The starting design was a 69-residue minibinder against the bacterial GTPase Der, with three helices and a connecting loop laid across a largely helical surface of the target.

Target sequence: MEVQLVEIRDAFNRLSFAFKEDLQNLRENLSKFSVTLFGRTMAGKSTLMEILTEGDGSSIGKGSQRTTRDVRKYMWNGLEITDVPRIGAFEGEDDEQIAFEAAKTADLILLLITDDAPQVAEAECFSRIVNLGKPIICIMNVKASIAEEKSLKLALRDVNKRFDMDRLDKIRNQFLMFSEQFGQTWSHIPFVYIHLKSAYAALKAEDPEKSRRFHEVSRIDYLKRRIVAVPYTPFDRHIERVV

Starting binder sequence: MTLEDYSIEDLDLLILIAMNRQGKTDEYFRFIDSSAPFSSLTKDELIGILEALIQAALEEEEEEEEEEE

Predicted starting complex, target first:
């Protein structure tokens, strides 16, 4: 009994030291890891970037702009995130070329959509993004208002009601069915569901309990965990098998 | 230094690292699945998860040593 406890403590210390080195290595690898963010107008791209950079404003515009006012770079958790022109909003072939060239050099593509029904023009752009053969995380910003006149408890309940997974799965499946029109398979693209209004409200709340509650209901921590886990994600192997 | 000295963000990364070292990366992604109602894990909960992963790794080392004899 006591001999096993001593051996366990010694092995724990060895693992703890190895974990510190692994954490340093992961952070160094993330600093070289590039992400490109695509999204439609009104999907919440700027809100997402404000939330990821913790709202200090100093991270917005810190990265170099490559060529146009519509391409911006942000730093988050050591990662470089390139925000490119919105889907379907290219102002000419040069803007489109810049956006897709940034995506070609990315290690991960974030595709920000909403829980509105998908449109054909969006599906055509998604097909081109899928053809790049990069890992993709599709982020669905679930749209729900936060009623100012309701109690905190009722406001949180209303947000949680919008996370009706039968409804969200139907919208996801409508999006996935477009893949057949392009001779592609999108079923392996992970979907992450978040509520950006709650995440933003949490960022701006003065009351710590209100901040914590809105943060939880926003599901933003799941997205953050999914992004930093990409170096370990099996979909890299799946995507490269197609290439 | 104790696990309480790490930030919540570092504890999240350490859980990922620990699960990956044990070949459980698929289980990690199921653990963080956002398809169900999600609540933030507390720091104490994250520490508990990491301690359980470390304990499991120690038990695997003991089994391997016994088999080599």
């Amino acid at each position: 009994m006591e001999v096993q406890l001593v051996e366990i403590r010694d092995a724990f210390n060895r693992l703890s030291f190895a974990f510190k080195e692994d954490l340093q290595n992961l952070r160094e690898n993330l600093s070289k890891f590039s992400v490109t963010l695509f999204g439609r107008t009104m999907a919440g791209k700027s809100t997402l970037m404000e939330i990821l950079t913790e709202g200090d404003g100093s991270s917005i515009g810190k990265g170099s702009q490559r060529t146009t006012r519509d391409v911006r770079k942000y730093m988050w958790n050591g990662l470089e995130i390139t925000d490119v022109p919105r889907i379907g909003a290219f102002e000419g072939e040069d803007d489109e070329q810049i956006a897709f060239e940034a995506a070609k050099t990315a290690d991960l593509i974030l595709l920000l959509i909403t829980d509105d029904a998908p449109q054909v023009a969006e599906a055509e752009c998604f097909s081109r993004i899928v053809n790049l053969g990069k890992p993709i995380i599709c982020i669905m910003n679930v749209k729900a208002s936060i009623a100012e006149e309701k109690s905190l408890k009722l406001a949180l309940r209303d947000v949680n009601k919008r996370f009706d997974m039968d409804r969200l799965d139907k919208i996801r499946n409508q999006f996935l069915m477009f893949s057949e029109q392009f001779g592609q398979t999108w079923s392996h693209i992970p979907f992450v569901y978040i509520h950006l209004k709650s995440a933003y409200a949490a960022l701006k709340a003065e009351d710590p309990e209100k901040s914590r509650r809105f943060h939880e209901v926003s599901r933003i921590d799941y997205l953050k965990r999914r992004i930093v886990a990409v170096p370990y994600t099996p979909f890299d192997r799946h995507i490269e098998r197609v290439v | 230094m104790t696990l309480e000295d790490y930030s919540i963000e570092d504890l999240d990364l350490l859980i990922l690292i620990a699960m990956n070292r044990q070949g459980k990366t698929d289980e990690y992604f199921r653990f963080i699945d956002s398809s169900a109602p999600f609540s933030s894990l507390t720091k104490d909960e994250l520490i508990g998860i990491l301690e359980a992963l470390i304990q499991a790794a120690l038990e695997e080392e003991e089994e391997e040593e016994e088999e080599e004899e």

The binder's first helix rested on target F19, L23, L26, V228, A229 and Y232, with salt bridges flanking this nonpolar patch. Its second helix and the following loop lay against target Y222 and R226, while its third ran along target I8, F12 and L15. All structures and effects here were computed, not measured, with each outcome resting on a model's rating of the interface. Each variant was compared with its parent, the best design up to that point.

## Variant 1: D10->T, A18->P

In the binder's first helix, D10 touched target L23 and formed a salt bridge with target R27, while A18 rested on target F19. The swaps were predicted to weaken binding and were dropped. No reliable pose emerged, but a lost charge pair or a helix distorted by proline could have been responsible.

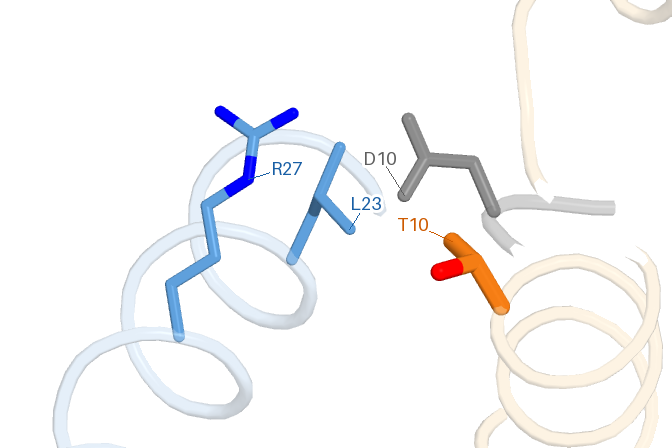
D10->T beside target L23 and R27, with the old side chain gray, the new one orange and target residues blue. Dashes in these pictures mark polar contacts in a single prediction; the description keeps to bonds found in a majority of the models.

## Variant 2: D12->E, R21->L

Both first-helix residues made salt bridges, D12 to target R225 and R21 to target D22, and R21 also leaned on target F19. This variant was predicted to bind worse, so the parent stayed. The variant's placement was uncertain. Glutamate preserves a charge whereas leucine removes one, making R21->L the likelier cause.

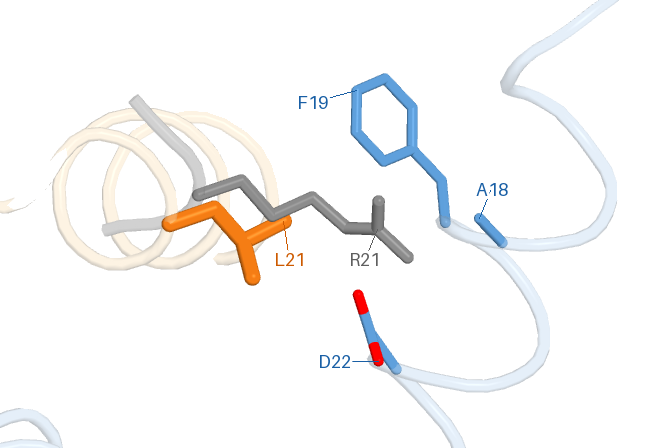
R21->L near target F19 and D22.

## Variant 3: F38->M, Q55->V

Loop residue F38 grazed target E216 and R219, and third-helix Q55 grazed target I8. Predicted binding was essentially unchanged, and neither swap was kept. M38 settled on target Y222 and V55 on target I8, but binder L50 left target F19, perhaps offsetting the gains.

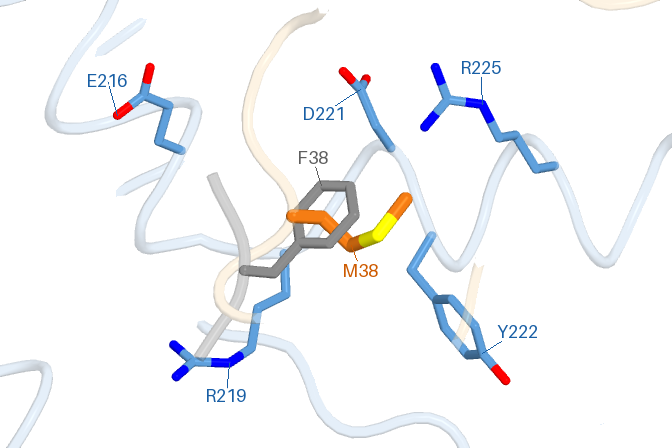
F38->M among target E216, R219 and Y222.

## Variant 4: F29->S, S34->V, P37->W

Second-helix F29 lay on target R226 and A229. In the loop, S34 touched target Y222 and P37 brushed target R219. The variant was predicted to bind about as well as the parent, which was retained. S29 and V34 made little contact, but W37 reached target R241 and binder D33 paired with target R226, so losses and gains may have balanced.

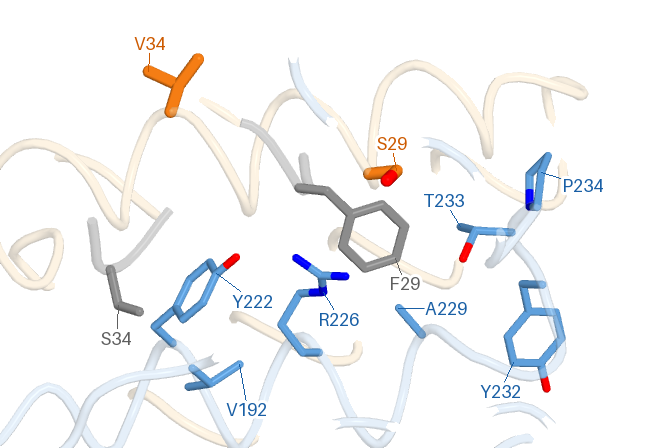
F29->S and S34->V, with target Y222, R226, A229 and T233.

## Variant 5: Y28->E, I54->F

Second-helix Y28 only skimmed target R225 and A229, whereas third-helix I54 nestled against target F12 and L15. Binding was predicted to weaken, and the pair was discarded. The model gave no dependable pose. Phenylalanine may have crowded its neighbors, or glutamate may have replaced a ring that supported the binder's fold.

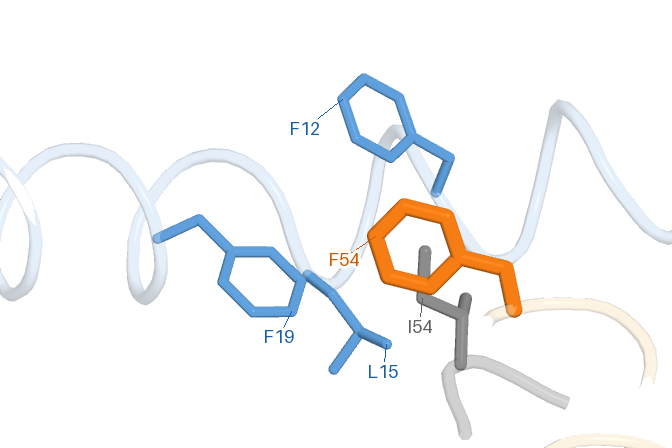
I54->F beside target F12, L15 and F19.

## Variant 6: R21->Q, Y28->E

These swaps replaced the arginine that engaged target F19 and D22 and the tyrosine near target R225 and A229. The variant was predicted to bind worse and was set aside. It could not be placed confidently. Glutamine cannot make a salt bridge, although Y28->E, shared with variant 5, was an equally plausible cause.

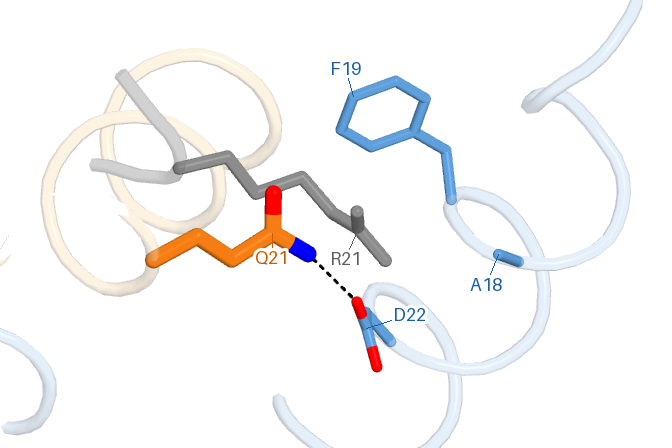
R21->Q near target F19 and D22.

## Variant 7: I17->F, R21->W, L46->V

First-helix I17 fitted against target D22, L23 and L26, one turn from binder R21 and its salt bridge. Third-helix L46 had no lasting target contact. Together the swaps were predicted to weaken binding, and none was kept. With no trustworthy pose, crowding by the two rings and loss of the positive charge remained only possible explanations.

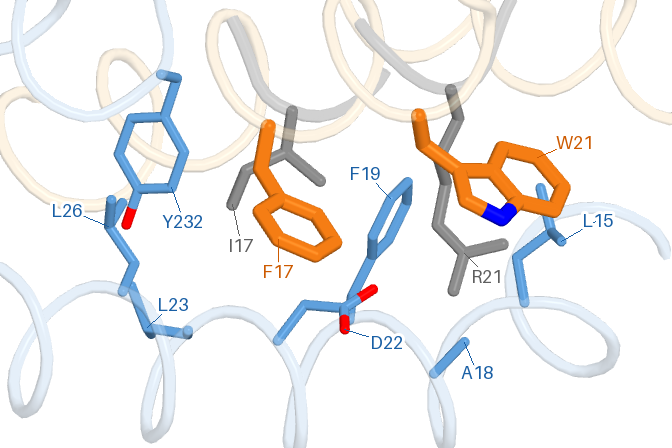
I17->F and R21->W, with target F19, D22, L23 and L26.

## Variant 8: L13->M, N20->F

On the first helix, L13 sat among target L23, L26 and V228, and N20 touched target Y232. The pair was predicted to strengthen binding, and this variant became the parent. In a shifted pose, M13 kept the leucine's partners and added target N77, F20 lay on target Y232, and binder E9 gained a hydrogen bond to target W76. Methionine's flexible reach, the meeting of two aromatic rings, or both may have helped.

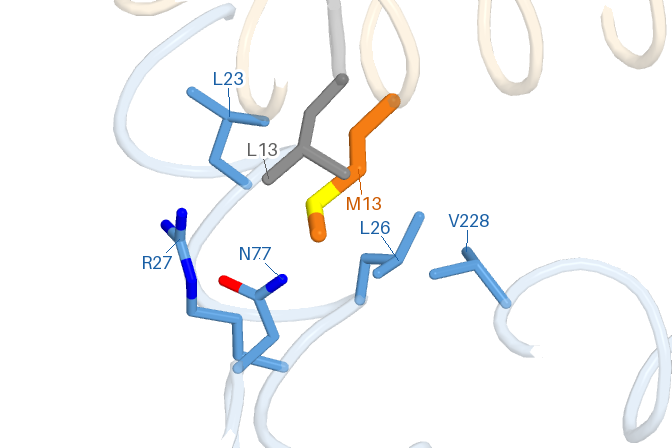
L13->M among target L23, L26, N77 and V228.

## Variant 9: E9->D, F38->M

First-helix E9 touched and hydrogen-bonded to target W76, while loop residue F38 now rested on target M165. Predicted binding hardly moved, leaving the parent in place. The shorter D9 traded target W76 for a salt bridge to target K224, and M38 made a backbone hydrogen bond to target R219. Repulsion between D9 and nearby target E54 and D221 may have cancelled any benefit.

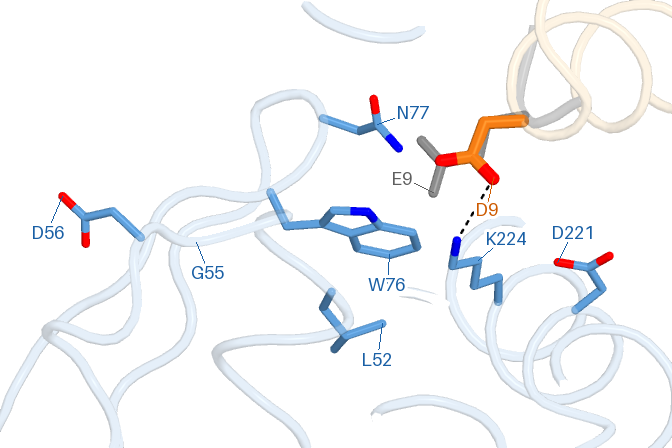
E9->D near target W76, D221 and K224.

## Variant 10: L14->V, R30->K, E62->D

First-helix L14 lay against target F19 and L23, second-helix R30 had no steady partner, and third-helix E62 sat near the like charge of target E7. The swaps were predicted to weaken binding and were rejected. V14 kept both partners and D62 stood clear of target E7, so the contacts offered no clear explanation. Possibly the smaller valine filled its space less well.

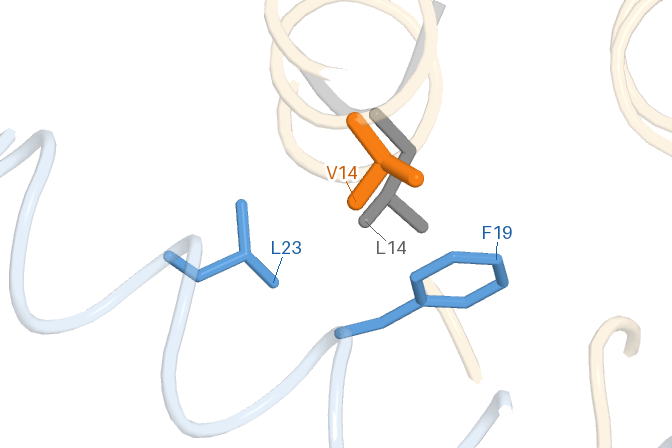
L14->V beside target F19 and L23.

## Variant 11: L16->M, L58->A, E65->K

First-helix L16 touched target V228 and A229. On the third helix, L58 met target A11 and E65 made no lasting contact. This variant was predicted to bind better, and all three swaps were carried forward. M16 added target L26 and Y232 to the leucine's partners, while A58 and K65 had no steady ones. Broader nonpolar coverage by methionine was a likely reason, though it was not tested alone.

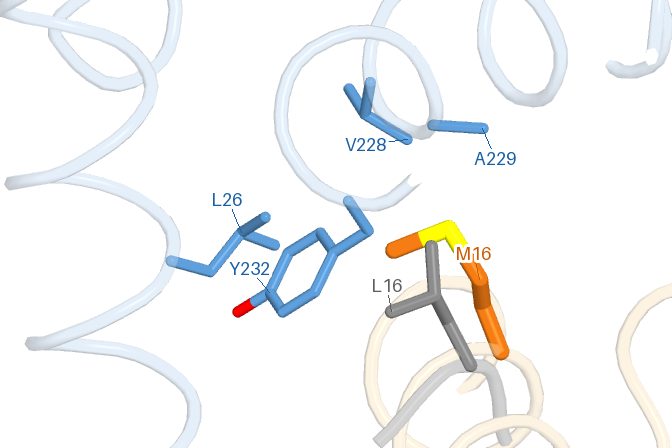
L16->M among target L26, V228, A229 and Y232.

## Variant 12: L3->F, E9->F, M13->Q

L3, in the binder's N-terminal loop, touched target F12 and F19. E9 hydrogen-bonded to target W76 and N77, and M13 contacted target L23, L26, N77 and V228. The variant was predicted to bind far worse and was discarded. Both phenylalanines found packing partners, but F9 lacked the glutamate's hydrogen bonds. Q13 hydrogen-bonded to target R27 yet kept only target L26 of the former contacts. A polar amide in this nonpolar site plausibly contributed to the loss.

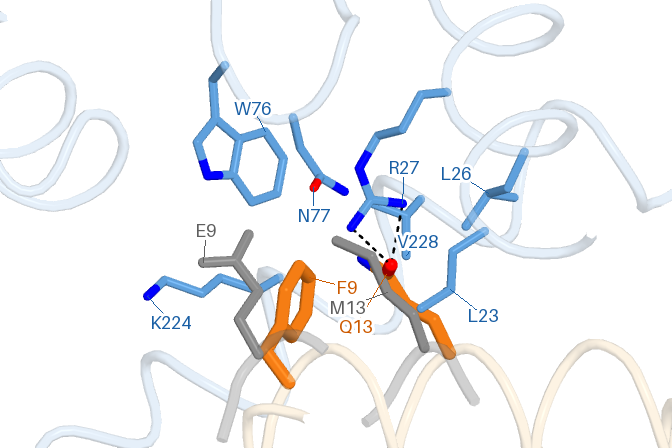
E9->F and M13->Q, with target L23, L26, R27, W76 and N77.

## Variant 13: L3->F, R30->D

Binder L3 still lay on target F12 and F19, and second-helix R30 just reached target R241. Binding was predicted to strengthen, making this the new parent. The pose shifted: binder M1, F3 and Y6 gathered around target K20, binder I17 gained target F19, and binder E9 left target W76. D30 had no steady contact. The rearranged N-terminus may have supplied the gain, and the result suggested that L3->F was not the main liability in variant 12.

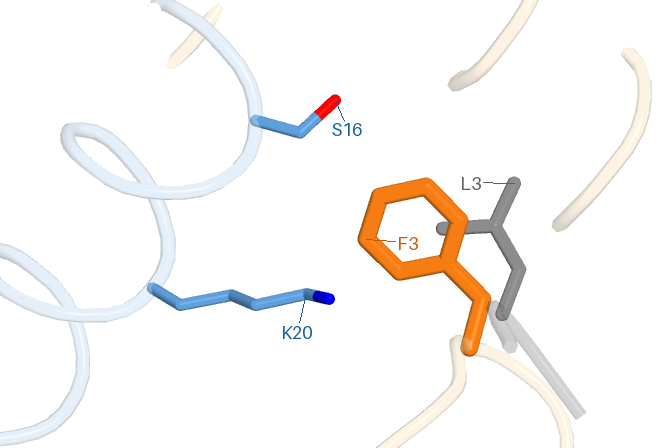
L3->F near target S16 and K20, with the old binder laid onto the new pose.

## Variant 14: S39->V, E59->D

Loop residue S39 lightly touched target H215 and D221, and third-helix E59 rested on target I8. The pair was predicted to weaken binding and was not kept. Neither new residue held a target contact, and the pose moved. Binder E9 regained target W76, but binder M1 and F3 left target K20 and binder I17 left target F19, which may have undone the previous gain.

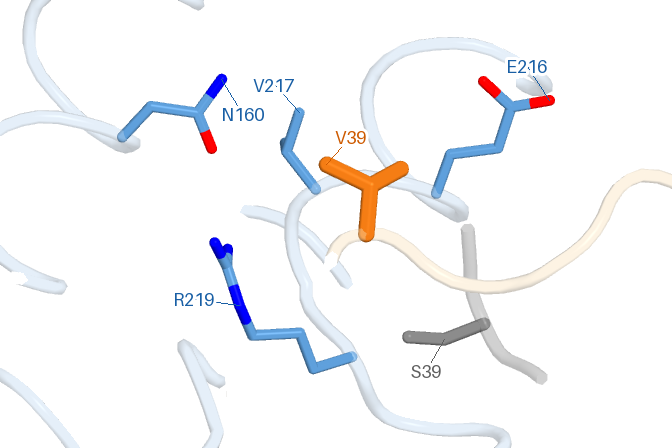
S39->V near target E216, V217 and R219, with the old binder laid onto the new pose.

## Variant 15: T2->S, I32->D

N-terminal T2 had no steady partner, while I32, in the loop after the second helix, lay on target Y222 and R225. The variant was predicted to bind better, and both swaps were kept. S2 stayed free and D32 remained on target Y222. Binder Y28, F29 and S40 gained contacts with target R225, A229 and E216, respectively. An acidic side chain may have suited this arginine-rich surface, although D32 formed no salt bridge.

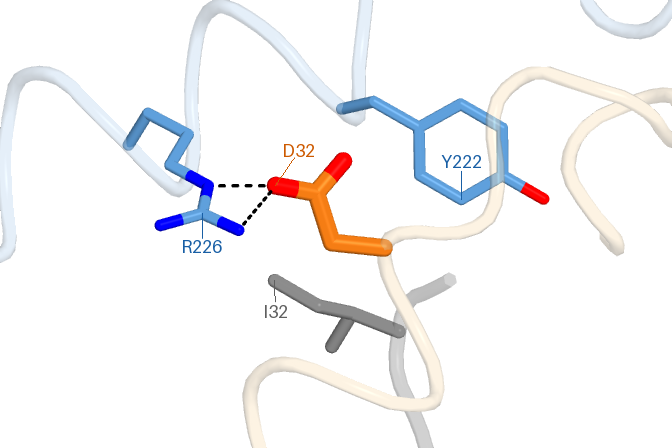
I32->D beside target Y222 and R226, with the old binder laid onto the new pose.

## The final design

Variant 15 was the best overall and was predicted to bind far better than the start, with a confidently modelled interface. It carried T2->S, L3->F, L13->M, L16->M, N20->F, R30->D, I32->D, L58->A and E65->K.

Final binder sequence: MSFEDYSIEDLDMLIMIAMFRQGKTDEYFDFDDSSAPFSSLTKDELIGILEALIQAAAEEEEEEKEEEE

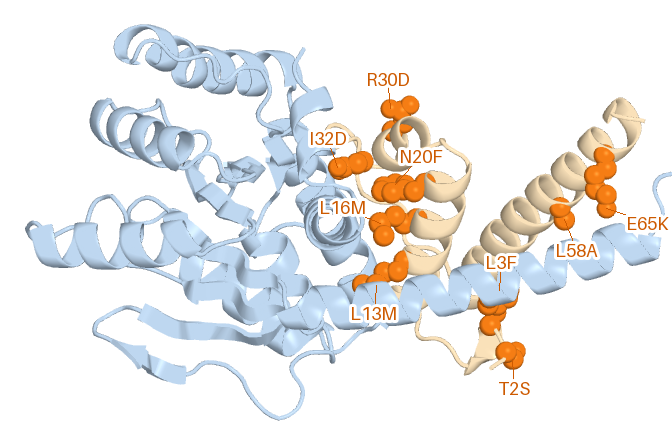
The final complex, with the target pale blue, the binder pale orange and side chains that differ from the start as orange spheres.

The predictions favored a first helix with a broad nonpolar face: M13, L14 and I17 over the target patch of F19, L23 and L26, and M16 and F20 against target A229 and Y232. Complementary charges bordered it, with binder D10, D12 and R21 paired to target R27, R225 and D22. Farther out, they favored aromatic F3 and Y6 beside target K20, a loop carrying D32 and making backbone hydrogen bonds to target E216, R219 and Y222, and aliphatic I54 against target F12.

Because swaps always came in groups, the warnings are inferences. The predictions argued against proline in the first helix, a polar residue at binder position 13, a smaller one at 14, bulky rings at 17 or 54, and removal of the charge at 10 or, most consistently, 21.